# Nanobody replacements against an antibiotic biosynthesis monooxygenase

The binder covered a mostly helical surface of an antibiotic biosynthesis monooxygenase from Pseudomonadota, where nonpolar side chains lay among polar and charged ones. Nothing was measured: all structures and effects on binding came from computation.

Target: MLHIAPQEIAMIVTVFRSRLKADAHADYFDLAPQMSALAQTMPGYISHKVFRAEDGERVIIVEFEDEAGQREWSLNVLHVSAKKQGRANFYAEYNVKVCQVLRESRFKADDS

Starting nanobody: EVQLVESGGGLVQAGGSLRLSCVASGIITDSTFLAWYRQPPGNERDWVATIHNGKTIYADSVKGRFTVSRDNAKNTLYLQMNSLEPEDTATYYCWDLYELIWGQGTLVTVSS

Predicted structure:
Amino acid sequence: MLHIAPQEIAMIVTVFRSRLKADAHADYFDLAPQMSALAQTMPGYISHKVFRAEDGERVIIVEFEDEAGQREWSLNVLHVSAKKQGRANFYAEYNVKVCQVLRESRFKADDS
Amino acid sequence: EVQLVESGGGLVQAGGSLRLSCVASGIITDSTFLAWYRQPPGNERDWVATIHNGKTIYADSVKGRFTVSRDNAKNTLYLQMNSLEPEDTATYYCWDLYELIWGQGTLVTVSS
């Protein structure tokens, strides 16, 4: 019996973590909303969420259907982040991890 | 260096319409990331709408009432605002994400 193997369409999760310099807060415009908006314009966009840790670290998680849209998004994010860093010495650190989803389990409670 | 100049603001009655323009000094293409923000009196700037790669995205508060569009031949971004409410009173700003540049803003006042 011939088994049709599924297409290698791997959902990609991107995690952008950043931390601002302590003295950078007073007059800076936060780029996280714009990076979120940019993600929504990329091909294969599924969803995103922005988080802020109690210690001030910022994280955006963006899900894409495949790597094509993710790569375009992350290249633009890195370009903009580098430009902001050069103009204003804005970040203490940032990094991007591109992750393939190996397994997913879901739960969503129905109504109240 | 790119410059953005907004125009078209003014006083308008609730329920009315207004079209804002943002003229860029540089070339605008479909890949240019352009957005409208607004700053209500005494508040922070809030995202309104984005146009990039042929996609338009709106804040929930303006969906169905506002339309963003672009005329690349004129290097101009537009915001058509319909069914205006007093809560729409703000200074409206044009934003270019990749150049990290704001316009000077144009004031919209919606009277009840």
């Amino acid at each position: 019996m011939l088994h049709i193997a599924p297409q290698e369409i791997a959902m990609i999760v991107t995690v952008f973590r950043s931390r601002l310099k302590a003295d950078a807060h007073a007059d800076y415009f936060d780029l996280a909303p714009q990076m979120s908006a940019l993600a929504q314009t990329m091909p294969g966009y599924i969803s995103h969420k922005v988080f802020r840790a109690e210690d001030g670290e910022r994280v955006i998680i963006v899900e894409f259907e495949d790597e094509a849209g993710q790569r375009e998004w992350s290249l633009n994010v890195l370009h903009v982040s580098a430009k902001k860093q050069g103009r204003a010495n804005f970040y203490a650190e940032y990094n991007v991890k591109v992750c393939q989803v190996l397994r997913e389990s879901r739960f969503k409670a129905d109504d109240s | 260096e790119v410059q953005l100049v907004e125009s078209g603001g003014g006083l308008v009655q609730a329920g009315g319409s207004l079209r804002l323009s943002c003229v860029a000094s540089g070339i605008i293409t479909d890949s240019t990331f352009l957005a409208w923000y607004r700053q209500p009196p005494g508040n922070e700037r809030d995202w309104v709408a984005t146009i990039h790669n042929g996609k338009t995205i709106y804040a929930d508060s303006v969906k169905g009432r506002f339309t963003v569009s672009r005329d690349n031949a004129k290097n101009t971004l537009y915001l058509q605002m319909n069914s205006l409410e007093p809560e729409d009173t703000a200074t409206y700003y044009c934003w270019d994400l990749y150049e990290l540049i704001w316009g000077q803003g144009t004031l919209v006042t919606v009277s009840s």

Numbering runs sequentially along each chain, without an antibody scheme. Replacements are always in the binder, and each mutant was built on and compared with the best design so far.

## CDR2 and CDR3 contacts

The first mutant carried I57V, E99Q and L100D. In CDR2, I57 had rested against target Q40 and T41. In CDR3, E99 had salt-bridged target K83, and L100 had touched target K83 and K84. Predicted binding rose, and all three were carried forward. V57 lay against target A37 and Q40, Q99 made a backbone hydrogen bond to target K83, and D100 salt-bridged target K84 and R87. An acid plausibly suited this basic patch better than leucine, though its share was not isolated.

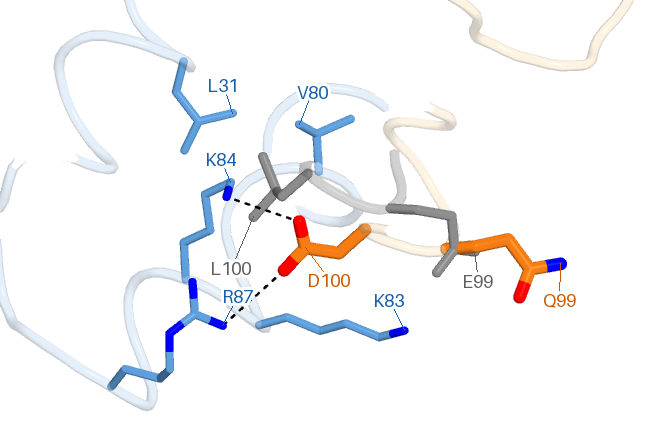
L100D and E99Q near target K83, K84 and R87, with old side chains gray, new ones orange and target residues blue. The close-ups each come from a single predicted structure, whose polar contacts are dashed; the text goes by what most predictions agree on, which may be fewer bonds.

T50D, L97F and Y98L changed a threonine hydrogen-bonded to target Q34, a leucine against target Q34 and V80, and a tyrosine that hydrogen-bonded to target N76 and touched H79 and V80. They left the binder a far weaker predicted binder, with no reliable placement. Leucine could not have kept the tyrosine's side-chain hydrogen bond, one of several possible causes.

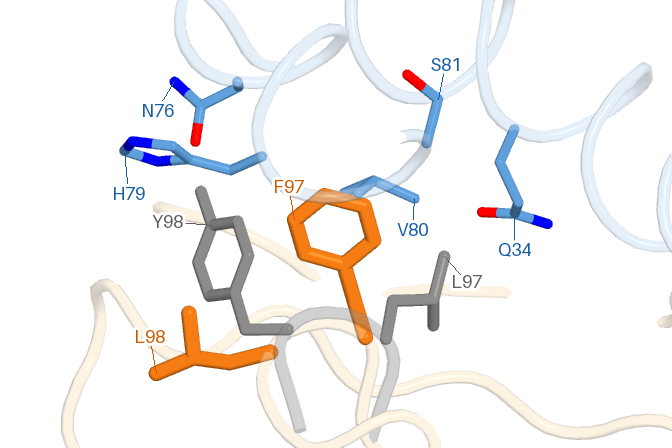
Y98L and L97F, laid onto the earlier design's pose, near target Q34, N76 and V80.

N53D and K55N altered CDR2, where N53 had grazed target T41, M42 and E72, and K55 had leaned on target T41. Their modelled effect was to weaken binding greatly, leaving the pose uncertain. Adding an acid and removing a base near target E72 may have been electrostatically unfavorable.

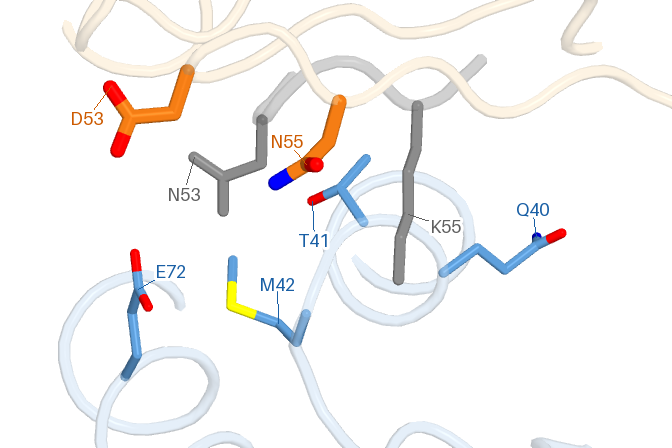
K55N and N53D near target T41, M42 and E72.

T50D returned with K55V, replacing residues that had met target Q34 and A37, and target T41, respectively. Predicted binding dropped steeply, and no dependable complex emerged. Burying a charge beside target A37 could have been costly in both T50D mutants.

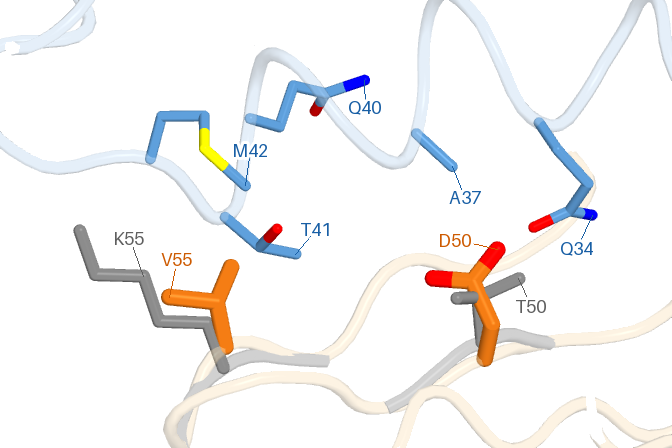
K55V and T50D, laid onto the earlier design's pose, near target Q34, A37 and T41.

## The middle of the site and its edges

F33L and T50N replaced a CDR1 ring lying on target L38 and V80 and the threonine bonded to target Q34. Computed binding held about level, and neither was kept. L33 touched target L38 and N76, while N50 retained the Q34 hydrogen bond and A37 contact. The ring appeared dispensable, and a neutral amide could apparently do the threonine's job.

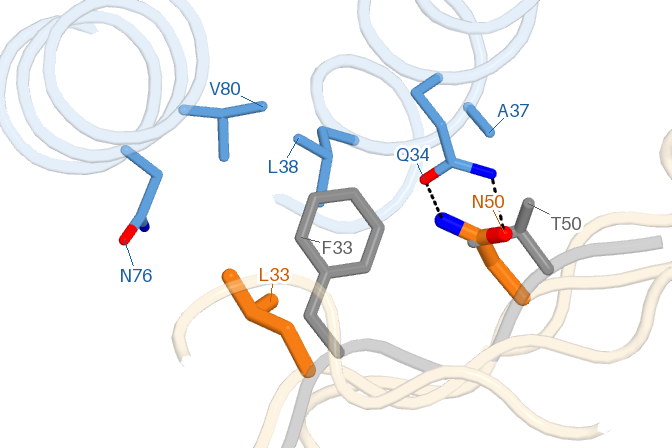
F33L and T50N near target Q34, A37, L38 and N76.

F33L was next combined with V57T and D100G. Besides the ring on target L38, these removed a valine against target A37 and Q40 and the acid paired with target K84 and R87. The result was a much weaker predicted binder that could not be placed with confidence. Since F33L had been tolerated before, suspicion fell on the more polar T57 or the flexible, uncharged G100.

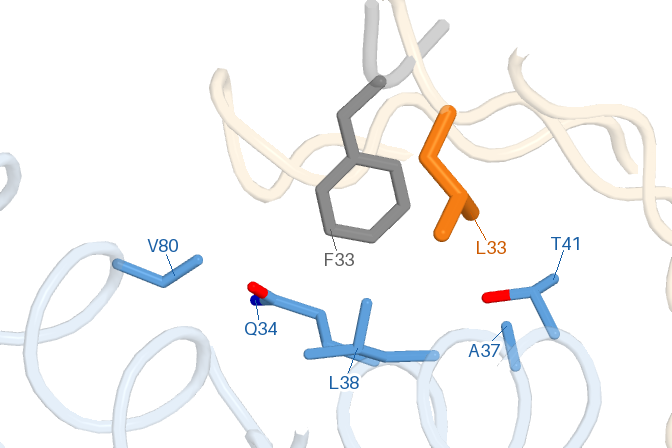
F33L near target Q34, L38 and V80.

T50S, Y98R and D100N changed the residues bonded to target Q34, N76 and the K84–R87 pair, respectively. They left predicted binding about as it was and were not adopted. The pose shifted: S50 only brushed target A37, N100 lost the salt bridges, and R98 hydrogen-bonded to target N76 and, through its backbone, H79. New contacts, including binder W102 against target F29, may have compensated.

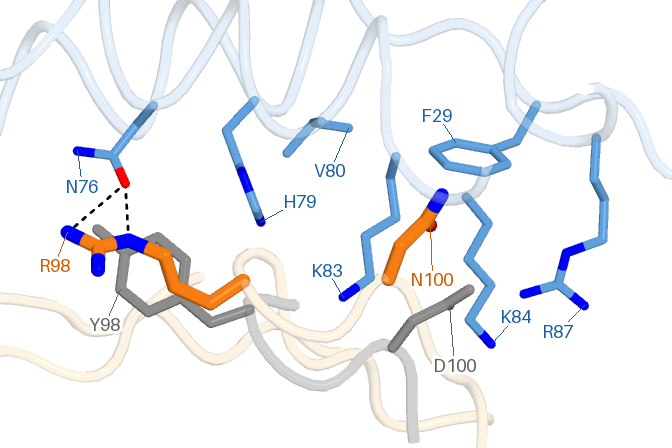
Y98R and D100N near target N76, H79, K84 and R87.

K55N, V57T and W95K replaced residues touching target T41, target A37 and Q40, and target D30 and K84, respectively. Modelled binding fell sharply, with no trustworthy pose. Lysine in place of a broad ring might have been repelled by target K84, but both other replacements had also appeared in much weaker mutants.

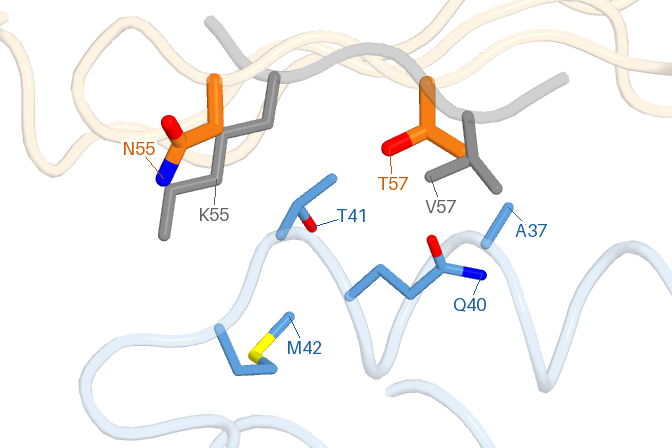
V57T and K55N near target A37, Q40 and T41.

V57I restored the starting residue where valine had met target A37 and Q40, and W95F shrank the ring touching target D30 and K84. Predicted binding worsened. I57 lay against target Q40 and T41, F95 touched target Q34 instead, and binder R45 lost its salt bridge to target D30. The smaller ring may have supported that edge less well.

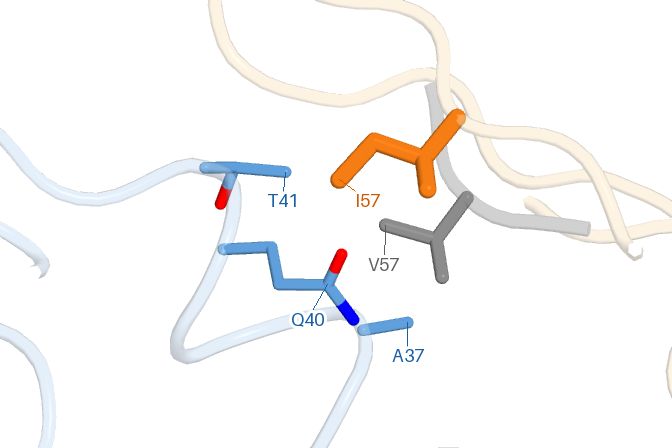
V57I near target A37, Q40 and T41.

N53D and L97R replaced the asparagine skimming target E72 and the leucine against target Q34 and V80. They made a far weaker computed binder whose position was unresolved. An acid near target E72 and a charge beside nonpolar target V80 were both plausible liabilities.

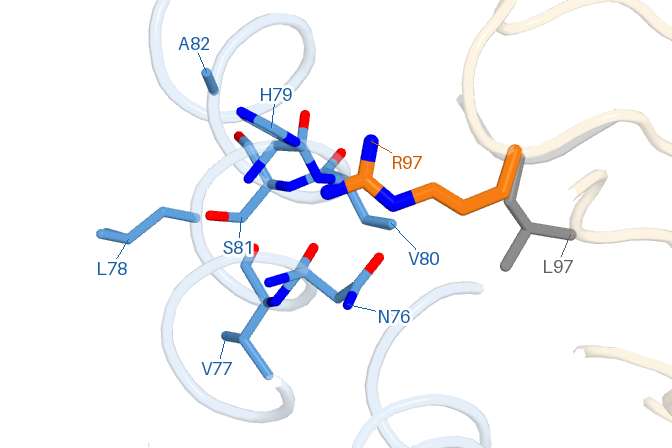
L97R, laid onto the earlier design's pose, near target N76, V77 and V80.

## Around target L38, T41 and N76

F33A and H52R changed the ring on target L38 and V80 and a CDR2 histidine resting on target T41. Their effect was to strengthen predicted binding greatly, and both were carried forward. R52 hydrogen-bonded to the target's T41 backbone, lay along T41 and M42, and salt-bridged E72. A33 hardly reached target L38, which binder L97 now contacted. Arginine's reach and charge probably helped, and alanine may have made room, but the two were never separated.

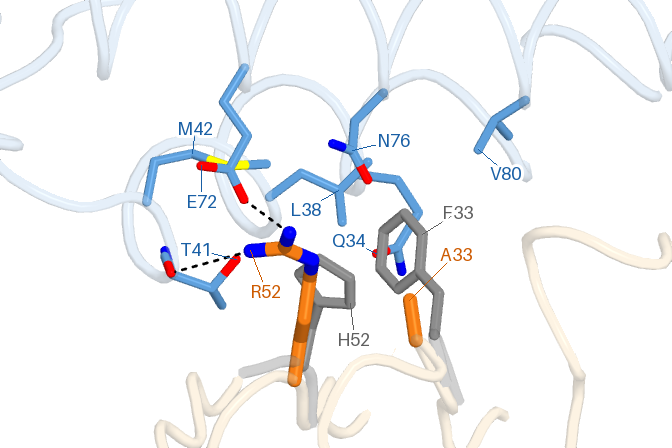
H52R and F33A near target L38, T41, M42 and E72.

Y98K and D100R replaced the tyrosine bonded to target N76 and the aspartate paired with target K84. Predicted binding dropped far. K98 touched target H79 but lost N76, and R100, despite hydrogen bonds to the target's V80 and A82 backbone, sat close to target R87. Like-charge repulsion likely contributed.

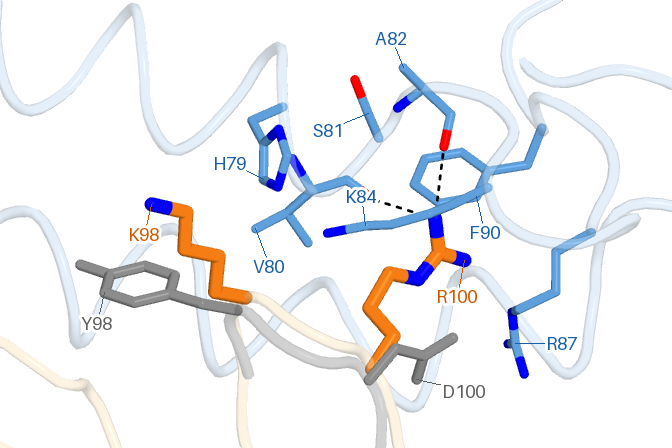
D100R and Y98K near target H79, K84 and R87.

N53Y, K55L and L97W changed residues that had grazed target E72, touched target T41, and rested on target Q34 and L38, respectively. Computed binding worsened greatly. Y53 found no stable partner, L55 kept target T41, and W97 spread across target Q34, M35, L38, N76, V77 and V80. However, binder Y37 and R45 lost target D30, so the bulky ring may have gained its contacts at that edge's expense.

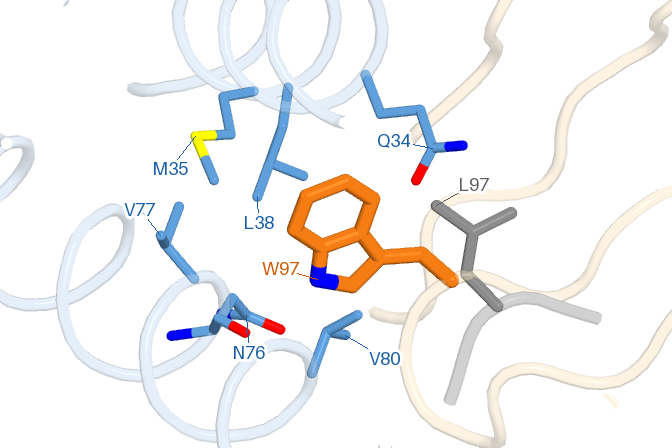
L97W among target Q34, M35, L38, N76, V77 and V80.

T50Y, R52P and Y98F replaced the hydrogen-bond partners of target Q34, T41 and N76, respectively. The binder was predicted to be much weaker, and no credible pose was found. Proline could not have reached target E72, and tyrosine may have crowded target A37.

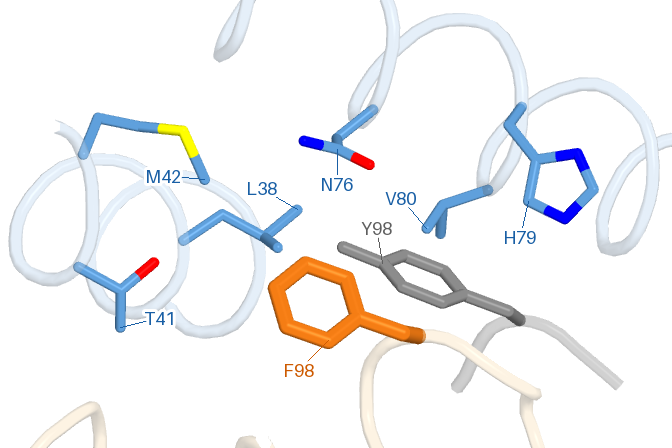
Y98F near target N76, H79 and V80.

T50Y, R52D and V57I altered the CDR2 contacts with target Q34, E72 and A37, respectively. They weakened modelled binding severely and left the placement in doubt. Reversing the charge facing target E72 was a likely cause, alongside the added bulk.

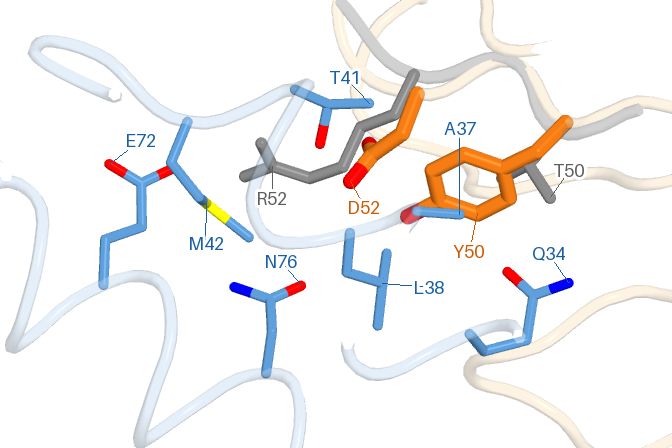
R52D and T50Y, laid onto the earlier design's pose, near target Q34, T41 and E72.

T50S and Y98F trimmed a methyl from the residue against target Q34 and A37 and a hydroxyl from the one bonded to target N76. Predicted binding fell steeply, without a settled pose. T50S had been tolerated earlier alongside R98, which kept a bond to target N76, so the missing hydroxyl was the likelier cause, although the background differed.

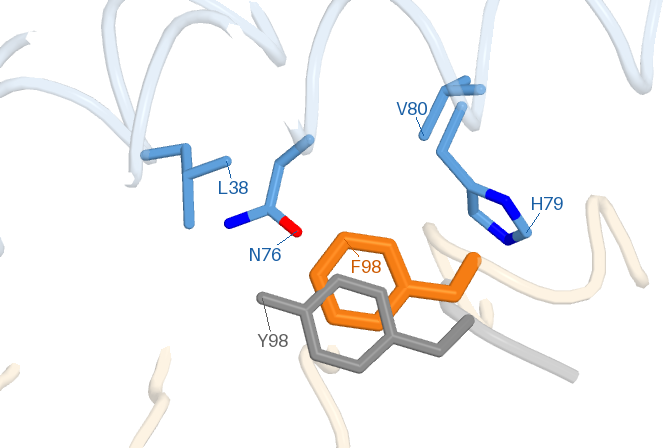
Y98F beside target L38, N76, H79 and V80.

A33G, T50G and L97S cut back residues touching target L38, target Q34 and A37, and target Q34 and L38, respectively. Expected binding worsened greatly, and the complex could not be modelled reliably. Lost central packing and added flexibility were plausible reasons.

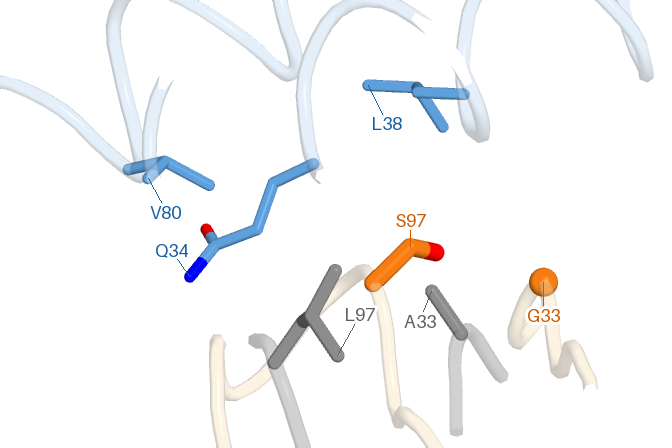
L97S and A33G near target Q34, L38 and V80.

## What the target favored

The best design overall carried F33A, H52R, I57V, E99Q and L100D. It had a confidently modelled interface and was predicted to bind far better than the start.

Final nanobody: EVQLVESGGGLVQAGGSLRLSCVASGIITDSTALAWYRQPPGNERDWVATIRNGKTVYADSVKGRFTVSRDNAKNTLYLQMNSLEPEDTATYYCWDLYQDIWGQGTLVTVSS

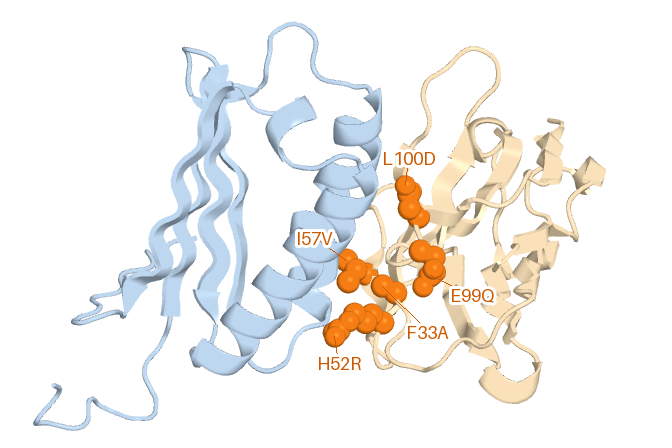
The final complex, with the target pale blue, the binder pale orange and side chains differing from the start as orange spheres.

Because replacements always came in groups, individual preferences remained inferences. The predictions favored a long, positive side chain at binder position 52, reaching target T41, M42 and E72, together with a small one at 33. At 100 they favored an acid facing target K84, although asparagine was tolerated in a shifted pose.

In the middle, they favored a compact, neutral polar residue at binder position 50 for target Q34, valine at 57 for target A37 and Q40, leucine at 97 for target Q34 and L38, and a side chain at 98 able to hydrogen-bond to target N76. Binder K55 remained against target T41, while framework Y37, R45 and W102, with CDR3's W95, covered target D30.

The predictions argued against acids at binder positions 50, 52 and 53, arginine at 100, bulk at 50 or 97, and stripping away the central side chains. Extra contacts at one position did not guarantee better predicted binding.